# A helical minibinder against ribosomal protein uL23

The target was uL23, a protein of the large ribosomal subunit, from Planctomycetota; the sequence used may represent one domain. The site comprised a short strand and its flanking loops, parts of two helices, and the C-terminal tail.

Target sequence: MEAIHVIRKPLLTEKGAAQAEHNRYVFEVDKRARKDEIKRAIQEIYGVRVVAVNTSIHQAGQRRTRWGIVPGKLTKKASVRLHEDDTIELF

Starting binder sequence: SRLMRLMQRYMETMFLFKVEIKMLEKLAAQGSGAAARRAKRVKRAMRRQAERDRREIAEEANQ

Predicted complex (target, then binder):
């Protein structure tokens, strides 16, 4: 799977206390993407070394509309930790 | 919040630039001079867009 199809977008991490550790970055990724594919994609796109990848599936918040409840779609998130000498400039 | 939406949009915009630049650099490595020149132009455009977006975010953060 090509890197452009593996990584969908970076995600803003809003929880400062949970991010006390440096060099961790969160991305939304293709639901079918495996950890090794995610690692390679990030390394290729950003030119950095990835030391760990953790993934999880989340269900987005459902919405109530006048036609009924719209269930949230499933998204896969990847937390990517980089080598201590590498960074990604997201901001 | 509007501030968070601006920051998220900025990160997505920069990601799209980075992906395009990487693709162009791959083509340039395969011998395309046109891809190499375009990659340089896209890098400059990315920097200018980043400056504009950061200014907008900073202004929103100060209101």

All structures, and all effects of mutations on binding, were computed rather than measured. Each variant was made from the best design so far, called the parent, and compared with it.

## Helix 1 across the target's strand and helices

The first variant carried Glu12→Lys in binder helix 1. The glutamate had rested against target Lys9 and formed a salt bridge with it. The predicted effect was negative, and the starting design remained the parent. The new lysine still touched target Lys9, but the salt bridge was gone, and placing two positive charges together was probably unfavorable.

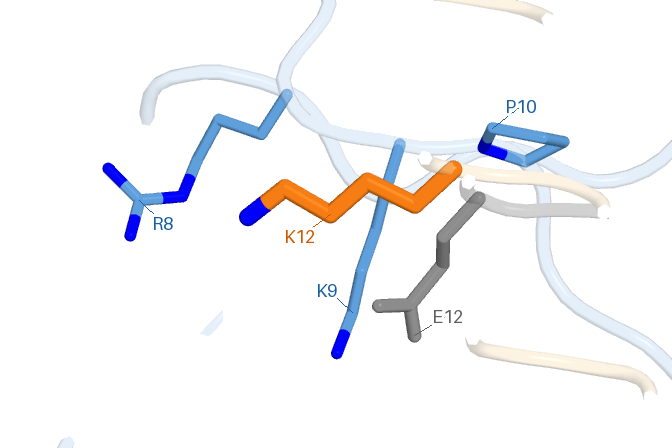
Binder Glu12→Lys beside target Arg8, Lys9 and Pro10, with the old side chain gray, the new one orange and target residues blue. These views use one predicted model apiece and draw its polar contacts as dashes; some don't hold up in repeat predictions, and the text doesn't count them.

Lys22→Trp replaced a binder residue that lay against target Ile45 and hydrogen-bonded to the backbone of target Glu44. This variant was a better predicted binder and became the parent. Tryptophan kept the hydrogen bond and spread across target Ala3, Ile4, Glu44 and Ile45, suggesting that a broad ring suited this largely nonpolar patch. Elsewhere, binder Met7 reached target Phe91, while binder Val19 left target Ile4.

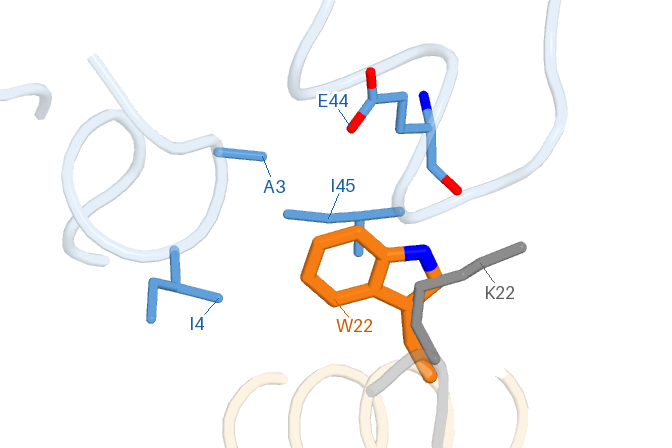
Binder Lys22→Trp with target Ala3, Ile4, Glu44 and Ile45.

The next variant combined Met7→Arg, Glu12→Leu and Phe15→Val. Binder Met7 had touched target Leu12 and Phe91, the glutamate had paired with target Lys9, and the phenylalanine had covered target Ile7 through Pro10. The predicted effect was strongly negative. The binder could not be placed reliably, so its new contacts were unknown. Added charge beside nonpolar residues, loss of the ion pair and removal of the ring could each have contributed.

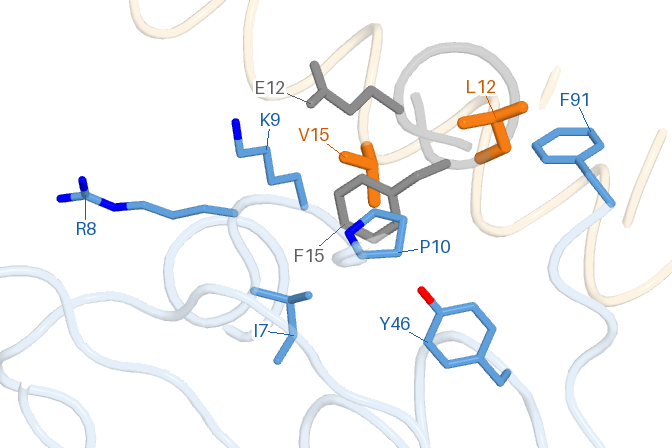
Binder Phe15→Val and Glu12→Leu with target Ile7 through Pro10, Tyr46 and Phe91.

## Around target Leu12 and Phe91

In binder helix 2, Ile57→Val shortened a side chain that only grazed target Phe91. The predicted effect was neutral, and isoleucine stayed. Valine settled against the same ring, so either branched hydrophobic residue seemed adequate.

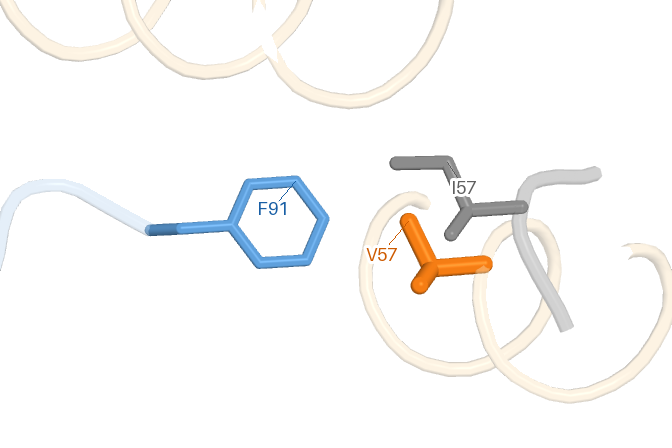
Binder Ile57→Val next to target Phe91.

Met7→Phe put a ring where the binder's methionine met target Leu12 and Phe91. Predicted binding was essentially unchanged, and the mutation was not retained. Phenylalanine kept both partners, apparently filling the same nonpolar role. Binder Tyr10 gained contact with target Leu90, while binder Trp22 lost its hydrogen bond to the target backbone.

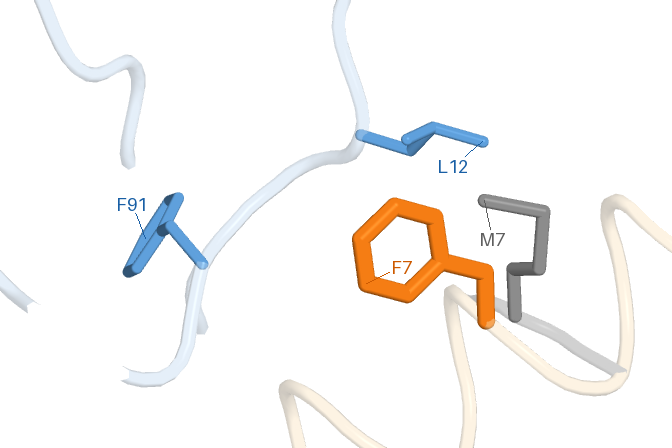
Binder Met7→Phe with target Leu12 and Phe91.

Near the binder's N-terminus, Met4→Ser replaced another methionine that leaned on target Leu12. This was an equivalent predicted binder, and the parent was kept. Serine only brushed that leucine, suggesting that close packing from this position contributed little.

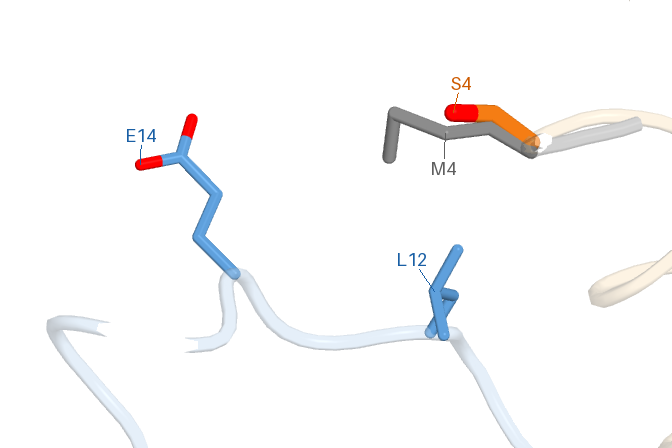
Binder Met4→Ser near target Leu12 and Glu14.

Tyr10→Met, Trp22→Arg and Arg38→Glu were made together. The binder's tyrosine had touched target Phe91, its tryptophan had covered the patch around target Ile45, and its Arg38 had no lasting target partner. The net predicted effect was neutral, and none was carried forward. Binder Met10 still met target Phe91, and binder Glu38 made no stable contact. Binder Arg22 retained target Ile45 and the hydrogen bond to the Glu44 backbone, but lost target Ala3 and Ile4. Gains elsewhere may have compensated: binder Phe15 reached target Ile45, binder Lys26 formed a salt bridge with target Glu44, and binder Arg54 hydrogen-bonded to the backbone of target Phe91.

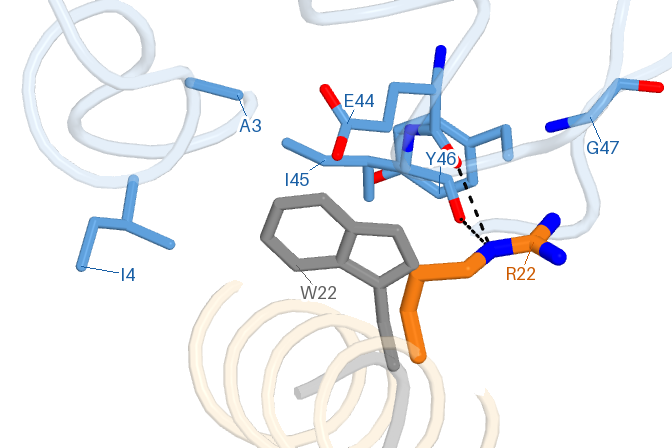
Binder Trp22→Arg with target Ala3, Ile4 and Glu44 through Gly47.

## Along the face of helix 1

Glu12→Phe exchanged the binder's salt-bridge partner for target Lys9 for an aromatic residue. The result was a far poorer predicted binder, and it was discarded. No dependable arrangement of the complex emerged. Since lysine here had cost less, a bulky nonpolar ring probably brought a penalty beyond the missing ion pair.

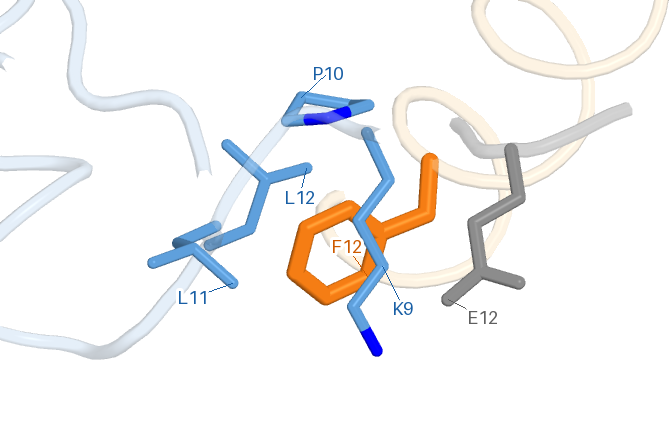
Binder Glu12→Phe beside target Lys9, Pro10, Leu11 and Leu12.

Another variant joined Tyr10→Lys, Glu12→Ser and Phe15→Met. The original binder residues had contacted target Phe91, Lys9 and the Ile7 to Pro10 stretch, respectively. The predicted effect was sharply negative, and the parent stood. The binding geometry was too uncertain to assign contacts. Losing the acid and the ring facing the target strand was a plausible cause, although the three mutations could not be separated.

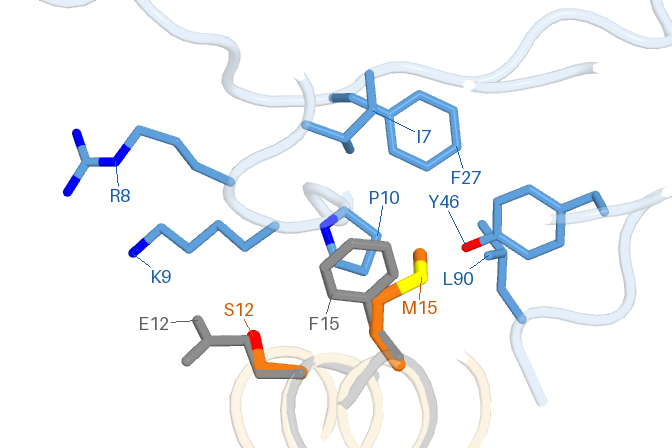
Binder Phe15→Met and Glu12→Ser, superimposed on the parent's pose, with target residues including Ile7 through Pro10 and Tyr46.

Lys18→Phe altered a binder side chain that ran alongside target Ile45 and Tyr46. It gave a poorer predicted binder, so lysine stayed. The ring touched target Tyr46 and Leu90, and binder Met14, Phe15 and Val19 picked up contacts. However, binder Met7 and Tyr10 lost target Phe91, and binder Met11 lost target Leu90. Disturbed packing on the target's tail may have outweighed the gains.

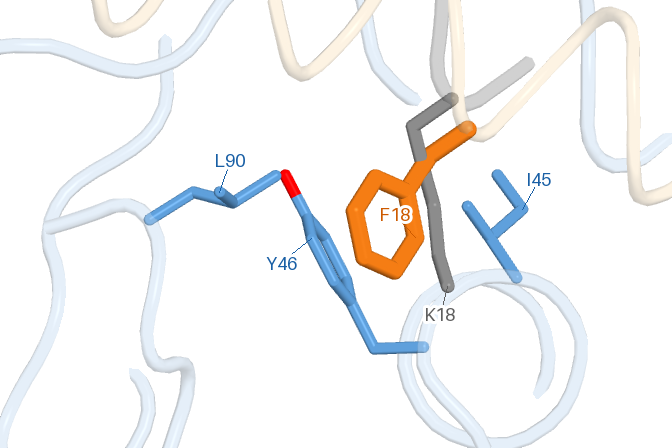
Binder Lys18→Phe with target Ile45, Tyr46 and Leu90.

Met23→Arg introduced a charge where the binder had touched target Ile4. Predicted binding held about level, and the parent was unchanged. Arginine found no persistent partner, while binder Tyr10 reached target Leu90. The salt bridge from binder Glu12 and the hydrogen bond from binder Trp22 also disappeared, a hint that those bonds alone did not explain the value of either residue.

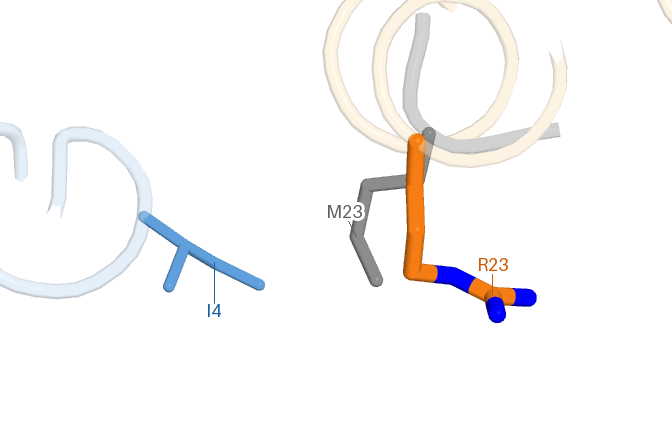
Binder Met23→Arg near target Ile4.

Met7→Trp, Tyr10→Arg and Glu12→Leu came next. The binder's methionine had met target Leu12 and Phe91, its tyrosine had shared that phenylalanine, and its glutamate had paired with target Lys9. This was a much poorer predicted binder and was dropped. It had no trustworthy placement on the target. Replacing the glutamate with a nonpolar residue was a likely contributor, given Glu12→Phe, but the other mutations may also have mattered.

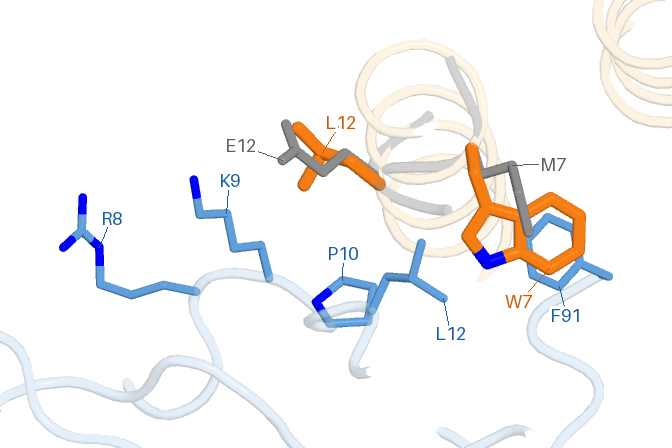
Binder Met7→Trp and Glu12→Leu, overlaid on the parent's pose, with target Arg8, Lys9, Pro10, Leu12 and Phe91.

## Both binder helices and the target's tail

Asp53→Asn removed a charge from a residue in binder helix 2 that had no consistent target contact. The predicted effect was positive, and the mutation joined Trp22 in the parent. Asparagine lay against target Phe91, as did binder Met14 and Ile57, and that methionine also reached target Leu90. Binder Tyr10 left target Phe91, and binder Trp22 lost its hydrogen bond to the target backbone. A neutral amide may have been easier to accommodate near the target's terminal carboxylate and Glu89.

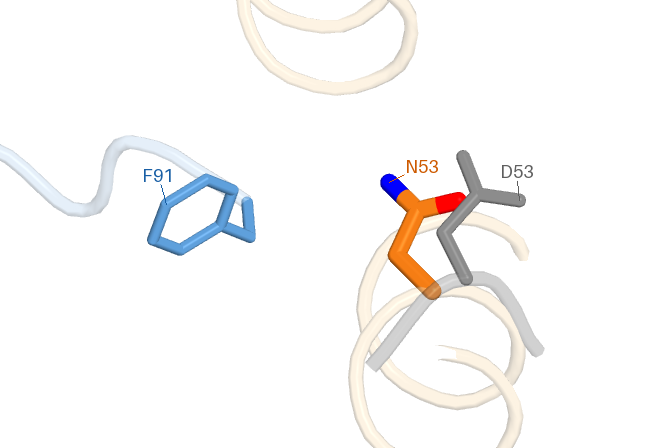
Binder Asp53→Asn beside target Phe91, with the previous binder superimposed on the new pose.

Asn53→Tyr then enlarged the same binder residue, now in contact with target Phe91. The variant was a poorer predicted binder, and asparagine was retained. Tyrosine made no sustained target contact, and binder Met14 lost target Leu90 and Phe91. Neutrality alone therefore seemed insufficient; the ring was perhaps too large to fit beside the tail.

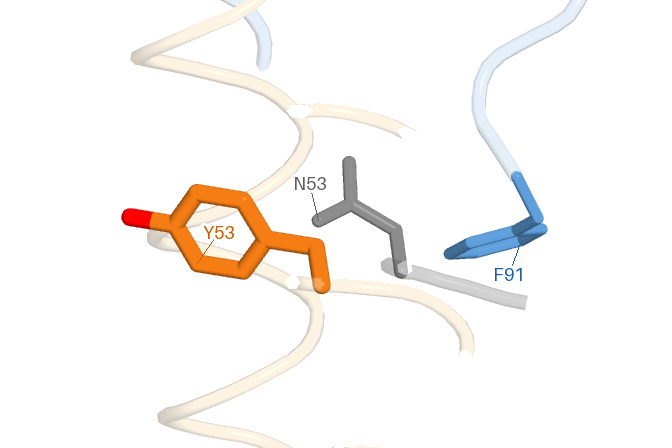
Binder Asn53→Tyr with target Phe91.

Met11→Leu, Phe15→Ile and Trp22→Arg were combined in binder helix 1. The methionine had spanned target Pro10, Leu11, Leu12, Leu90 and Phe91. The phenylalanine had covered target Ile7 through Pro10 and Tyr46, and the tryptophan had met target Ala3, Glu44 and Ile45. A large negative effect was predicted, and the set was rejected. No well-defined complex was obtained. Because arginine at binder position 22 had been tolerated in another combination, suspicion fell on the branched replacements at 11 and 15, though neither was tested alone.

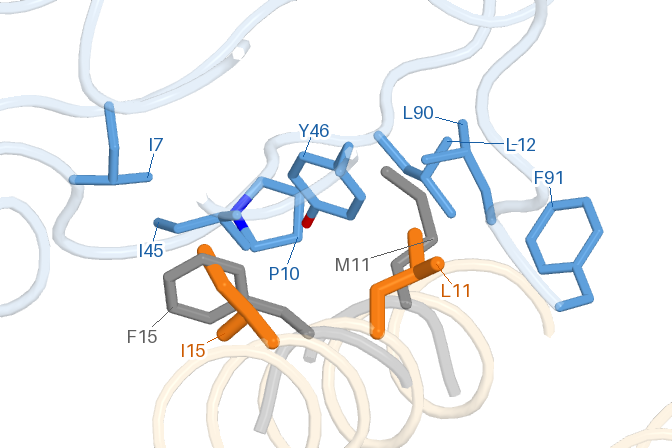
Binder Met11→Leu and Phe15→Ile with target residues including Ile7, Pro10, Leu12, Tyr46 and Phe91.

Lys18→Tyr, Trp22→Tyr and Ala50→Met involved both binder helices. In this parent, the lysine touched target Tyr46, the tryptophan lay on target Ala3, Glu44 and Ile45, and the alanine scarcely reached target Phe91. The combination was a better predicted binder and was adopted. Binder Tyr18 kept target Tyr46 and hydrogen-bonded to the backbone of target Glu89. Binder Tyr22 covered target Ala3, Ile4, Glu44 and Ile45, with a hydrogen bond to that glutamate. Binder Met50 met target Glu89, while binder Val19 lost target Ile45. The hydroxyl of binder Tyr18 may have supplied what phenylalanine lacked there, but no single mutation could be credited.

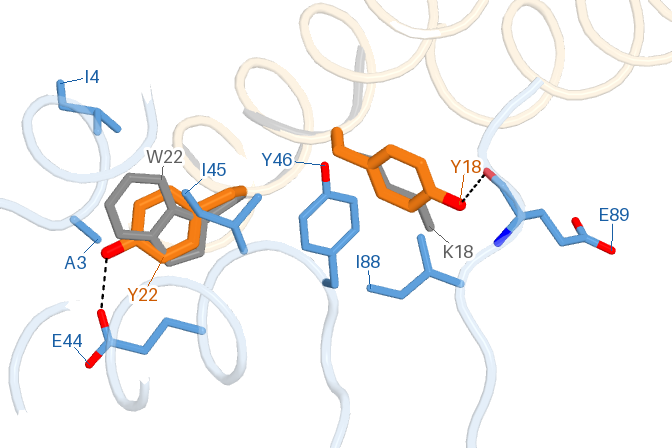
Binder Trp22→Tyr and Lys18→Tyr with target Ala3, Ile4, Glu44 through Tyr46, Ile88 and Glu89.

## The assembled interface

The best design carried Lys18→Tyr, Lys22→Tyr, Ala50→Met and Asp53→Asn. It was a far better predicted binder than the start, with a confidently modelled interface.

Final binder sequence: SRLMRLMQRYMETMFLFYVEIYMLEKLAAQGSGAAARRAKRVKRAMRRQMERNRREIAEEANQ

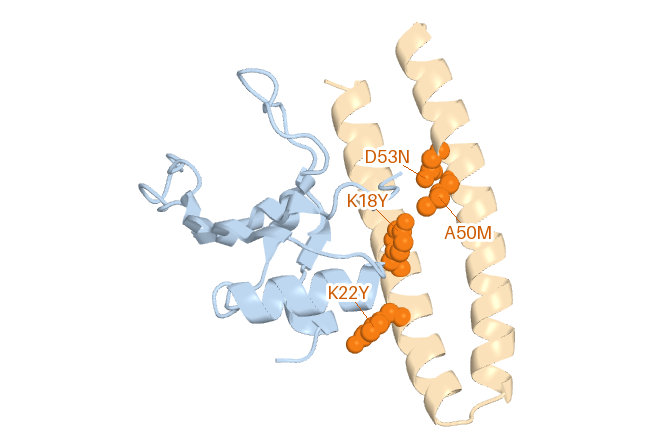
The whole final complex, with the target pale blue, the binder pale orange and side chains that differ from the start as orange spheres.

The predictions favored keeping the binder's core against the target strand: flexible, nonpolar Met11 reaching from strand to tail, acidic Glu12 opposite target Lys9, and aromatic Phe15 over target Ile7 through Pro10. Of these, only the glutamate was tested alone. Binder Gln8, never mutated, hydrogen-bonded to the backbone of target Pro10 and Leu12.

Around that core, they favored an aromatic residue at binder position 22 for the target's helical patch, and a small neutral amide at binder position 53 beside target Phe91. Binder Tyr18 and Met50, both reaching target Glu89, were favored as a set with Tyr22. Binder positions 4, 7, 23 and 57 each tolerated a single substitution without gain.

The predictions argued against lysine or nonpolar residues at binder position 12, phenylalanine at 18, a bulky ring at 53, and combinations that replaced binder Met11 or Phe15.